The target was a spore coat protein U domain-containing protein from Photorhabdus, possibly a single domain of it. Its site was a patch of strands and loops where aromatic and aliphatic side chains lay beside several aspartates and a lysine.

Target sequence: MKGLRIWLMLPVLLLSGFNASAAYEECSLSDISIKSFKVNVVKYKWGDIDLKGAGTLLNKCNTPVGVQLKLSAYDSAGNAVLVDDFWPASINNIPPGEYDFSILSGTDGNEDMKTFKLIPISVKKWGS

Starting minibinder, 69 residues: MDLFQVFQIFLRRFRRRYAGSRKGQEVKALMQQLSVEALFELYKALKAASDDEDVIFEPFFEYIARLNQ

Predicted structure:
């Protein structure tokens, strides 16, 4: 009697392994971290100013997800002079683990930009 | 650079172009209620009609503004 009841409970617990599906829905912004990044202001001879950068993020989720980042630039007084967002993998899901990315060019830089901050602001599963 | 990355640059320019008006702030609020996919489909439709992105800003603005009706 005891052994048979324990066996029935064990299969039910294994079927409750649908927690993997719940884990996919539990991927959250706190599971994304920025390991490192660098942004430089590049002034060209023709007067244009560009932002060039790269970074590495960590996806701690158990599933590939799209990640949106916010880049903030500050002047020497600490005032925000640029706030932009981007998807470093475009419309692609980033696999679990480390992911190296370029920071998108196409936002005008300026000479007032002294410091930068890069943070995750959204997670989204593309293609579903 | 893929088309979605070009679209993200367009959105940054759009927000700056209209940031200084009351109507622009209303449109910005309406955009936050739309999915990024819906905004991208709108951008692609308008871009297919014109090669010049500077002419896309006004139709993009007007389409979103009409959603408040």
């Amino acid at each position: 009697m005891k052994g048979l009841r324990i066996w029935l409970m064990l299969p039910v617990l294994l079927l409750s392994g649908f927690n993997a599906s719940a884990a996919y829905e539990e991927c959250s912004l706190s599971d994304i971290s920025i390991k490192s990044f660098k942004v430089n202001v590049v002034k060209y001879k023709w007067g244009d100013i560009d932002l060039k950068g790269a970074g590495t993020l960590l996806n701690k989720c158990n599933t590939p997800v799209g990640v949106q980042l916010k880049l903030s630039a500050y002047d020497s007084a600490g005032n925000a002079v640029l706030v932009d967002d981007f998807w470093p993998a475009s419309i692609n899901n980033i696999p679990p683990g480390e992911y190296d990315f370029s920071i998108l060019s196409g936002t005008d830089g300026n000479e007032d930009m002294k410091t930068f901050k890069l943070i995750p602001i959204s997670v989204k599963k593309w293609g579903s | 650079m893929d088309l979605f990355q070009v679209f993200q640059i367009f959105l940054r320019r759009f927000r700056r172009r209209y940031a200084g008006s009351r109507k622009g702030q209303e449109v910005k609020a309406l955009m936050q209620q739309l999915s990024v996919e819906a905004l991208f489909e709108l951008y692609k439709a308008l871009k297919a009609a014109s090669d010049d992105e500077d002419v896309i800003f006004e139709p993009f603005f007007e389409y979103i503004a009409r959603l408040n009706q």

Helix 1 of the binder ran from target Trp87, Ser90 and Ile91 to the acidic pair Asp84 and Asp85, while helix 3 met target Lys124 and Trp126. None of these binders was made or tested; all structures and binding effects were predicted.

## Mutant 1: R12M

Binder Arg12, in helix 1, formed a salt bridge with target Asp84 and a hydrogen bond to Thr107. The predicted affinity of the R12M mutant, set against the starting design, came out far ahead.

Met12 lay against target Asp84, Phe86, Leu104, Ser105 and Gly106. Binder Ile9 gained contact with target Leu104, and binder Arg16 took over the salt bridge. A flexible, unbranched, nonpolar chain probably fitted this partly hydrophobic surface while its neighbor satisfied the charge. This became the best design so far.

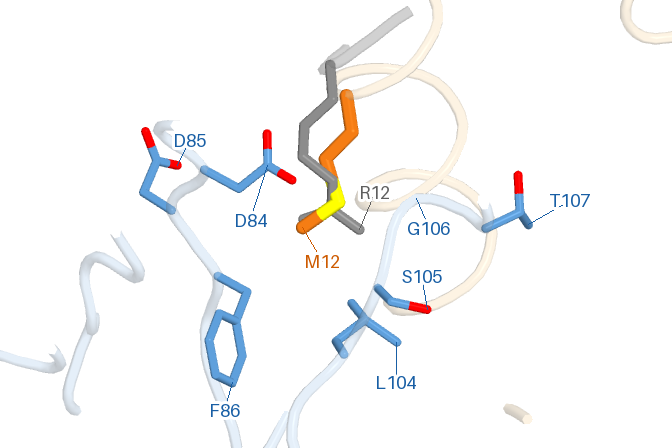
R12M near target Asp84, Phe86 and Leu104, with the old side chain gray, the new one orange and target residues blue. Only one of the repeated predictions is pictured each time, with dashes for its possible hydrogen bonds; only those that persist from model to model count as bonds in the text.

## Mutant 2: D2E

Binder Asp2, in the opening loop, hydrogen-bonded to target Ser90. The D2E mutation compromised predicted affinity and was dropped. Glu2 kept the bond, but binder Gln5 lost contact with that serine, perhaps because the longer chain shifted the helix's start.

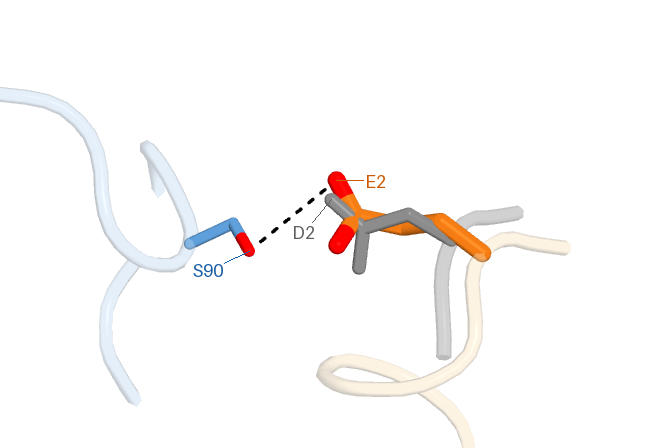
D2E beside target Ser90.

## Mutant 3: L11S, V36P, S50D

Binder Val36, in helix 3, rested on target Trp126; binder Leu11 (helix 1) and Ser50 (a loop) had no lasting target contact. Our model suggested that L11S, V36P and S50D together greatly hindered recognition. No reliable complex emerged, and no single mutation could be blamed.

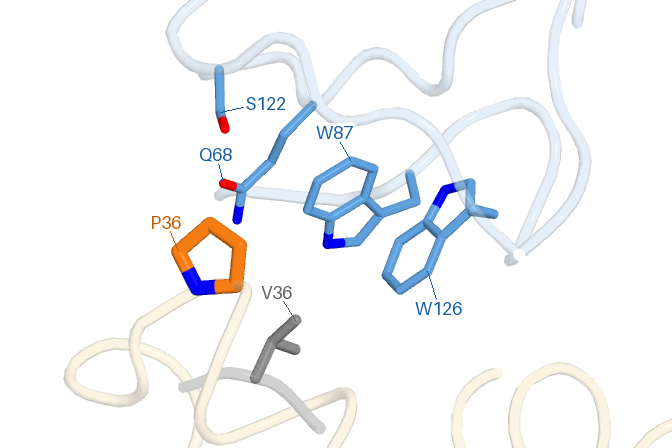
V36P near target Trp87 and Trp126.

## Mutant 4: F4Q

Binder Phe4, in helix 1, nestled among target Trp87, Ser90, Ile91 and Trp126. In this model, F4Q appeared to leave the binder far worse at binding. Its placement became uncertain, probably because a polar amide could not replace a ring between two tryptophans and an isoleucine.

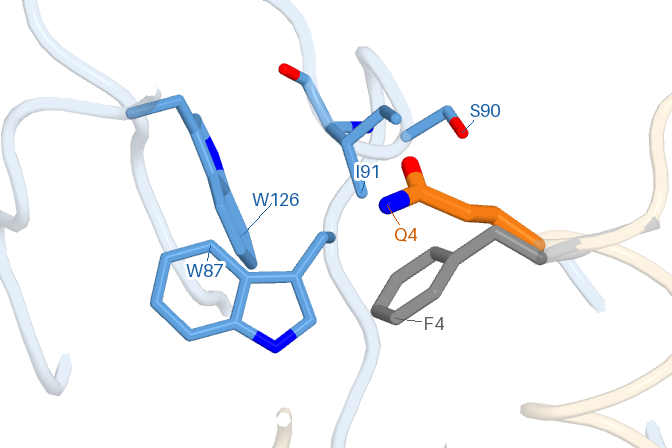
F4Q, overlaid on the earlier pose, with target Trp87, Ile91 and Trp126.

## Mutant 5: M12N, R16N, E37F

Binder Met12 covered the patch around target Phe86, and binder Arg16 paired with target Asp84. Glu37, in binder helix 3, paired with target Lys124 and touched Trp126. Of the best design so far and the M12N, R16N, E37F mutant, the better predicted binder was the former, by far.

Asn12 hydrogen-bonded to the target's Asp85 backbone and Asn16 to its Thr107, while Phe37 found no steady partner. The new bonds apparently could not repay the lost salt bridges and nonpolar packing.

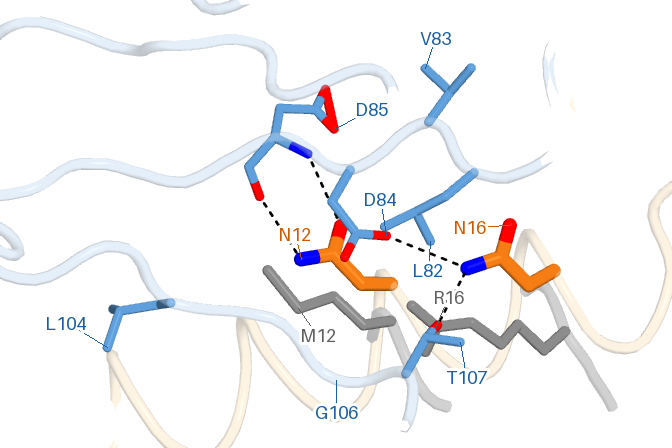
M12N and R16N near target Asp84, Asp85 and Thr107.

## Mutant 6: F4L, Q5N, I9V

In binder helix 1, Phe4 met the target's tryptophans, Gln5 its Ser90, and Ile9 its Leu104 and Gly106. The computed effect of F4L, Q5N and I9V on binding was strongly negative. No dependable bound arrangement remained. Each substitution was conservative, but shrinking all three may have left gaps.

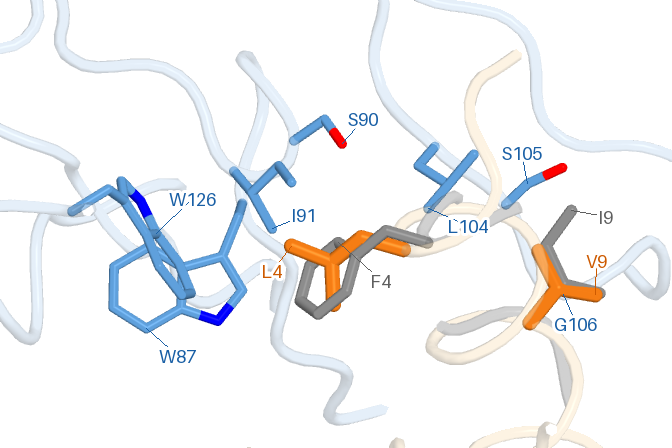
F4L and I9V, overlaid on the earlier pose, with target Trp87, Leu104 and Trp126.

## Mutant 7: F4L, I9T, R15E

Binder Phe4 and Ile9 supplied nonpolar contacts, and Arg15, further along helix 1, formed a salt bridge with target Asp85. The predicted affinity of the F4L, I9T, R15E mutant came out far behind the best design so far. The binder could not be placed reliably. Reduced packing and repulsion between acids were both plausible causes.

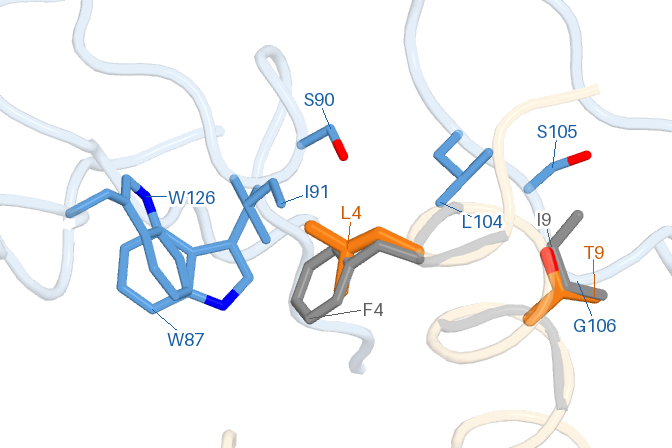
F4L and I9T, overlaid on the earlier pose, with target Trp87, Leu104 and Gly106.

## Mutant 8: Q5R, I9Q, R16D

Binder Gln5, Ile9 and Arg16 met target Ser90, Leu104 and Asp84, respectively. The Q5R, I9Q and R16D mutations severely compromised modelled affinity, leaving no trustworthy complex. The set made a hydrophobic contact polar and put an acid opposite an acid, and either could have contributed.

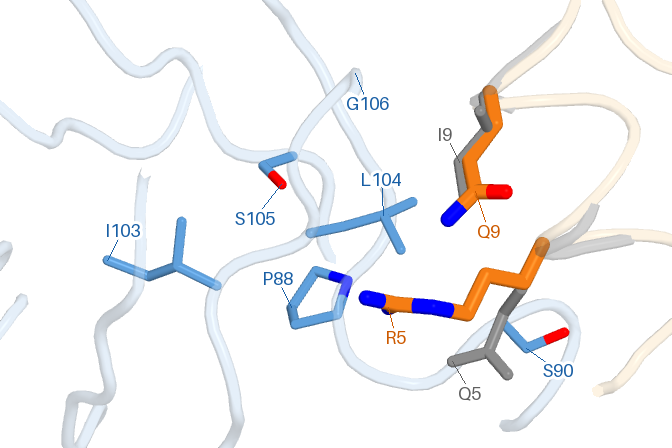
Q5R and I9Q, overlaid on the earlier pose, with target Ser90 and Leu104.

## Mutant 9: Q8F, R16Q, E37Y

Binder Gln8, in helix 1, lay against target Phe86, Trp87 and Leu104 and hydrogen-bonded to the Trp87 backbone. Binder Arg16 and Glu37 made salt bridges. Our model suggested that Q8F, R16Q and E37Y greatly hindered recognition. The binding mode was unresolved, possibly because the new side chains could reproduce neither that hydrogen bond nor the charge pairs.

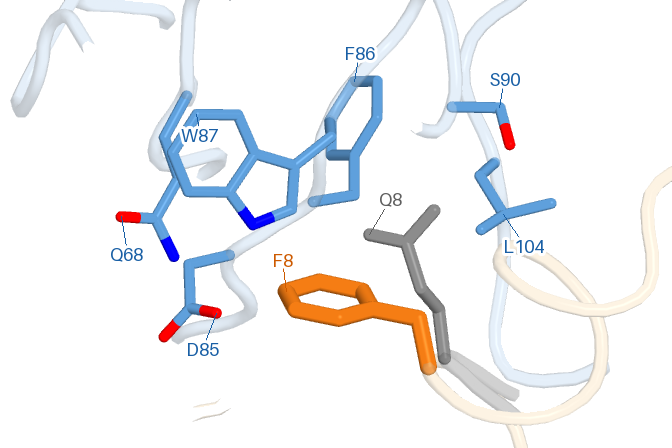
Q8F, overlaid on the earlier pose, with target Phe86, Trp87 and Leu104.

## Mutant 10: L11S, R22E, L30I

Binder Leu11 in helix 1, and Arg22 and Leu30 in helix 2, had no persistent target contacts. In this model, L11S, R22E and L30I appeared to leave the binder worse at binding.

The replacements also stayed off the target. Binder Arg13 gained a hydrogen bond to the target's Gly106 backbone, but binder Gln5 lost target Ser90, and binder Gln8 and Ile9 lost target Leu104. Altered packing within the binder may have shifted helix 1.

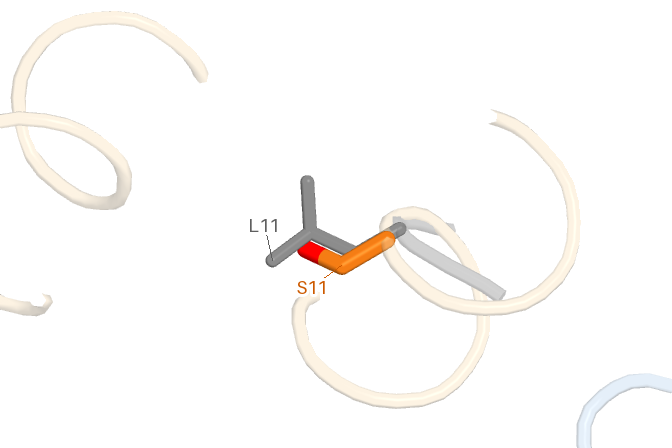
L11S, with no target residue near enough to draw.

## Mutant 11: I9L, M12L, R16K

Binder Ile9 and Met12 shared target Leu104 and Gly106, and binder Arg16 paired with target Asp84. Of the best design so far and the I9L, M12L, R16K mutant, the former was predicted to be much the better binder.

Leu9 lost the target's Gly106, Leu12 lost its Phe86 and Leu104, and Lys16 switched to its Asp108. Since charge and hydrophobic character were preserved, shape and reach probably mattered.

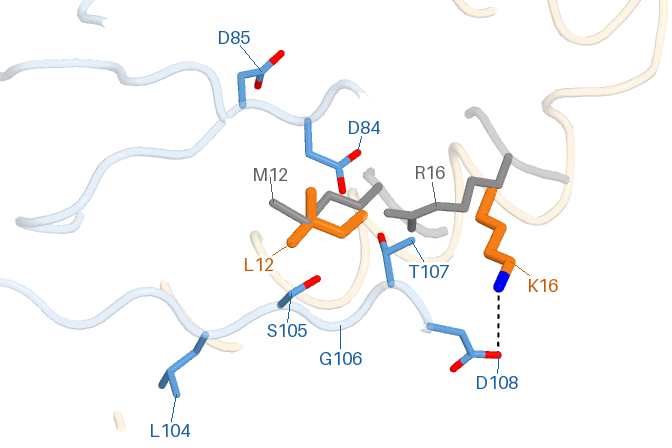
M12L and R16K near target Asp84, Gly106 and Asp108.

## Mutant 12: M12F

Binder Met12 spanned target Asp84, Phe86 and the loop from Leu104 to Gly106. The predicted effect of M12F on binding was strongly negative. Phe12 kept only target Asp84 and Leu104, and a new salt bridge from binder Arg15 to that aspartate did not compensate. A rigid ring seemingly could not follow the surface as methionine did.

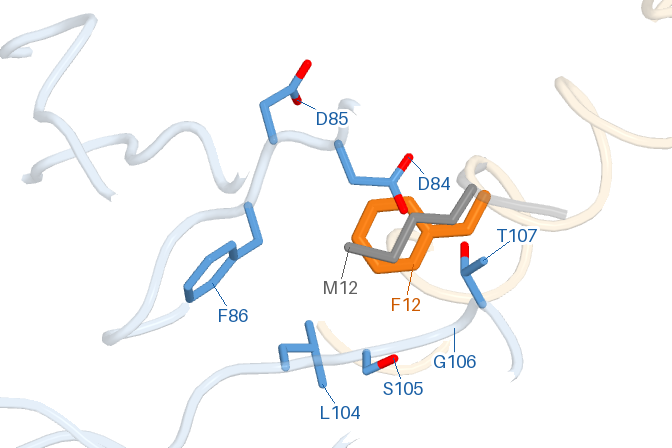
M12F near target Asp84, Phe86 and Leu104.

## Mutant 13: F4V, Q8V, M12E

Binder Phe4, Gln8 and Met12, on successive helical turns, formed a ridge across target Trp87 and Phe86. The computed affinity of the F4V, Q8V, M12E mutant came out far behind the best design so far. No convincing complex formed. The valines were probably too short, and the glutamate may have been repelled by target Asp84.

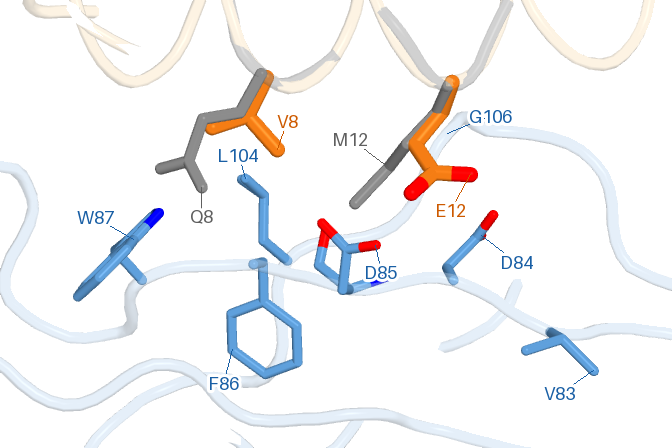
M12E and Q8V, overlaid on the earlier pose, with target Asp84, Phe86 and Trp87.

## Mutant 14: M1Y, F4Y, R13G

Binder Met1 (opening loop) and Arg13 (helix 1) only grazed target Leu104 and Gly106, respectively, while binder Phe4 sat against the tryptophans. The M1Y, F4Y and R13G mutations severely compromised predicted affinity. The binder's position became uncertain. A hydroxyl in a nonpolar site or a helix-loosening glycine might explain this, but neither was isolated.

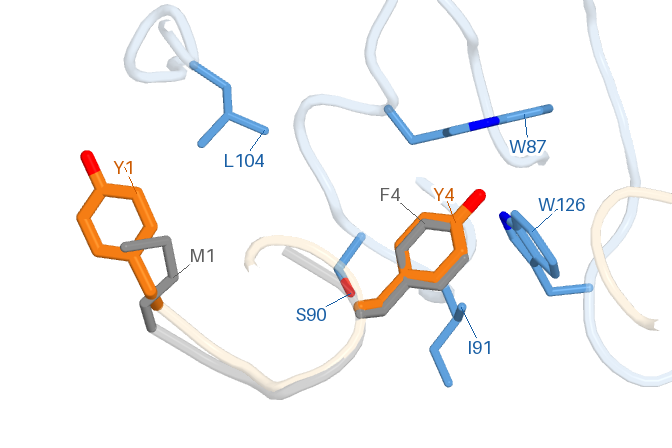
F4Y and M1Y, overlaid on the earlier pose, with target Trp87, Leu104 and Trp126.

## Mutant 15: R13K, R16Q, V36N

In the binder, Arg13 brushed target Gly106, Arg16 paired with target Asp84, and Val36 rested on target Trp126. Our model suggested that R13K, R16Q and V36N hindered recognition.

Lys13 settled against target Gly106, but Gln16 only skimmed target Thr107 and Asp108, and Asn36 scarcely reached target Trp87. Losing a salt bridge and a nonpolar contact likely outweighed the gain.

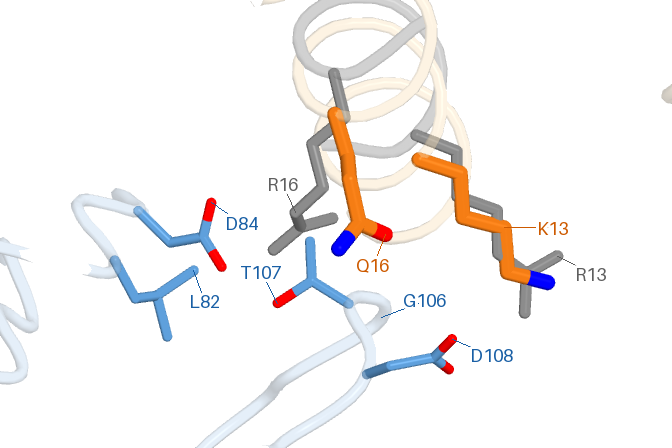
R16Q and R13K near target Asp84, Gly106 and Asp108.

## Mutant 16: Q8A

Binder Gln8 both lay against target Trp87 and bonded to its backbone. In this model, Q8A appeared to leave the binder far worse at binding, with no well-defined placement. Because alanine suits helices, lost contacts were a likelier cause than a damaged fold.

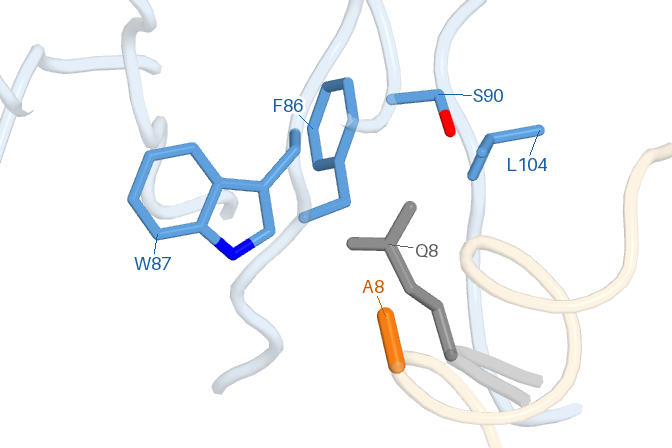
Q8A near target Phe86, Trp87 and Leu104.

## Mutant 17: I9P

Binder Ile9 touched target Leu104 and Gly106. Of the best design so far and the I9P mutant, the better predicted binder was the former, by a wide margin. The mutant gave no reliable complex. Proline lacks the backbone amide hydrogen needed within a helix, so it probably distorted helix 1.

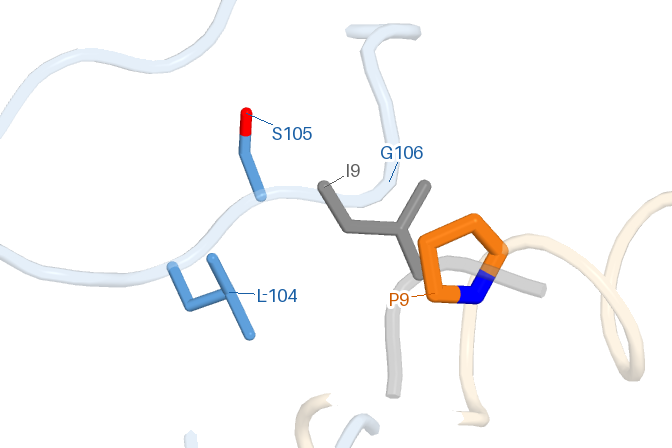
I9P, overlaid on the earlier pose, with target Leu104, Ser105 and Gly106.

## Mutant 18: V6L, M12R, D54E

Binder Met12 covered the patch around target Phe86, whereas binder Val6 (helix 1) and Asp54 (helix 4) had no stable target contact. The modelled effect of V6L, M12R and D54E on binding was negative.

Leu6 and Glu54 stayed off the interface, the restored Arg12 lay only against target Asp84, and binder Ile9 lost target Leu104. The reversion was the likeliest cause, though it did not come alone. The best design so far still carried only R12M.

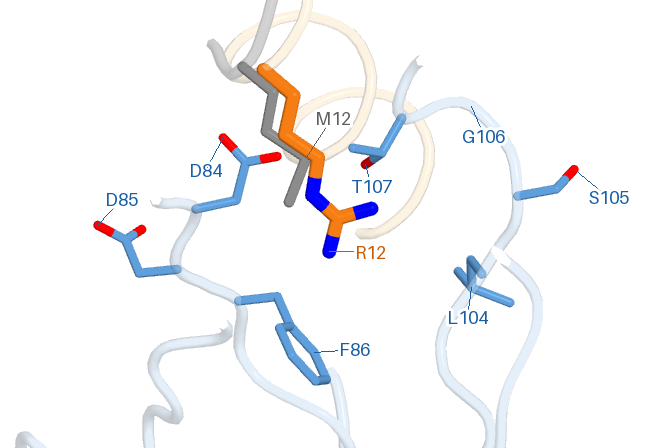
M12R near target Asp84, Phe86 and Leu104.

## Mutant 19: R15K, S35E, V36P

Binder Arg15 paired with target Asp85, and binder Val36 touched target Trp126. Ser35, in the binder loop before helix 3, had no steady partner. The predicted affinity of the R15K, S35E, V36P mutant, set against the best design so far, came out ahead, and all three mutations were kept.

Lys15 preserved its salt bridge, Glu35 added one with target Lys124, and Pro36 lay against target Lys124 and Trp126. Proline is often tolerated at the start of a helix, and the added contacts may explain the gain, though no mutation could be credited alone. The poor result of mutant 3, which shared V36P, therefore seemed to depend on the accompanying mutations.

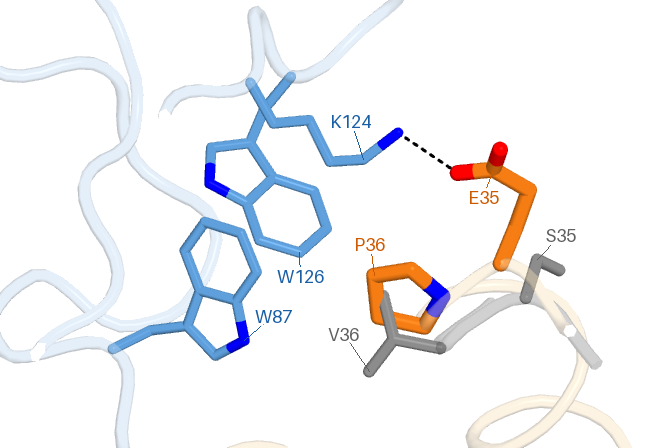
V36P and S35E near target Trp87, Lys124 and Trp126.

## What the predictions favored

The best design overall carried R12M, R15K, S35E and V36P. It had a confidently modelled interface and was predicted to bind far better than the starting design.

Final sequence: MDLFQVFQIFLMRFKRRYAGSRKGQEVKALMQQLEPEALFELYKALKAASDDEDVIFEPFFEYIARLNQ

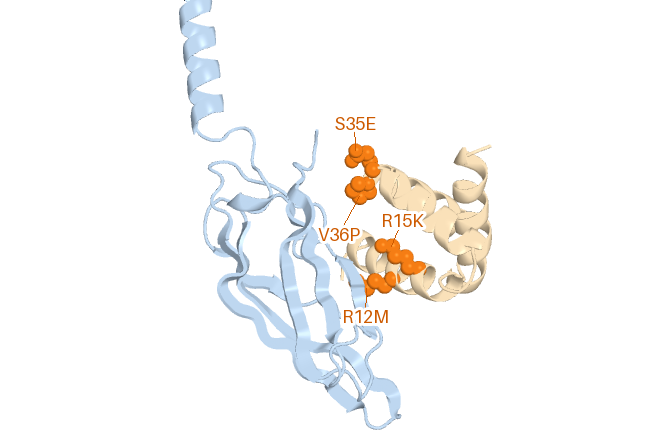
The final complex, with the target pale blue, the binder pale orange and side chains that differ from the start as orange spheres.

The predictions favored an interface carried by one face of binder helix 1. Single mutations gave the firmest evidence: phenylalanine at position 4 against target Trp87, Ile91 and Trp126; glutamine at 8 to reach the target's Trp87 backbone; and flexible, nonpolar methionine at 12 over target Phe86 and Leu104.

Mostly on the weaker evidence of combined mutations, they also favored isoleucine at binder position 9 and positive side chains at 15 and 16, opposite target Asp85 and Asp84. Around the start of helix 3, they favored glutamates at 35 and 37 for target Lys124, flanking a compact nonpolar residue at 36 on target Trp126.

They disfavored a polar replacement at binder position 4, truncation at 8, proline within helix 1 and a rigid ring at 12, as well as combinations that shrank the contact face or removed its salt bridges. Even conservative substitutions, and mutations away from the interface, could weaken predicted binding.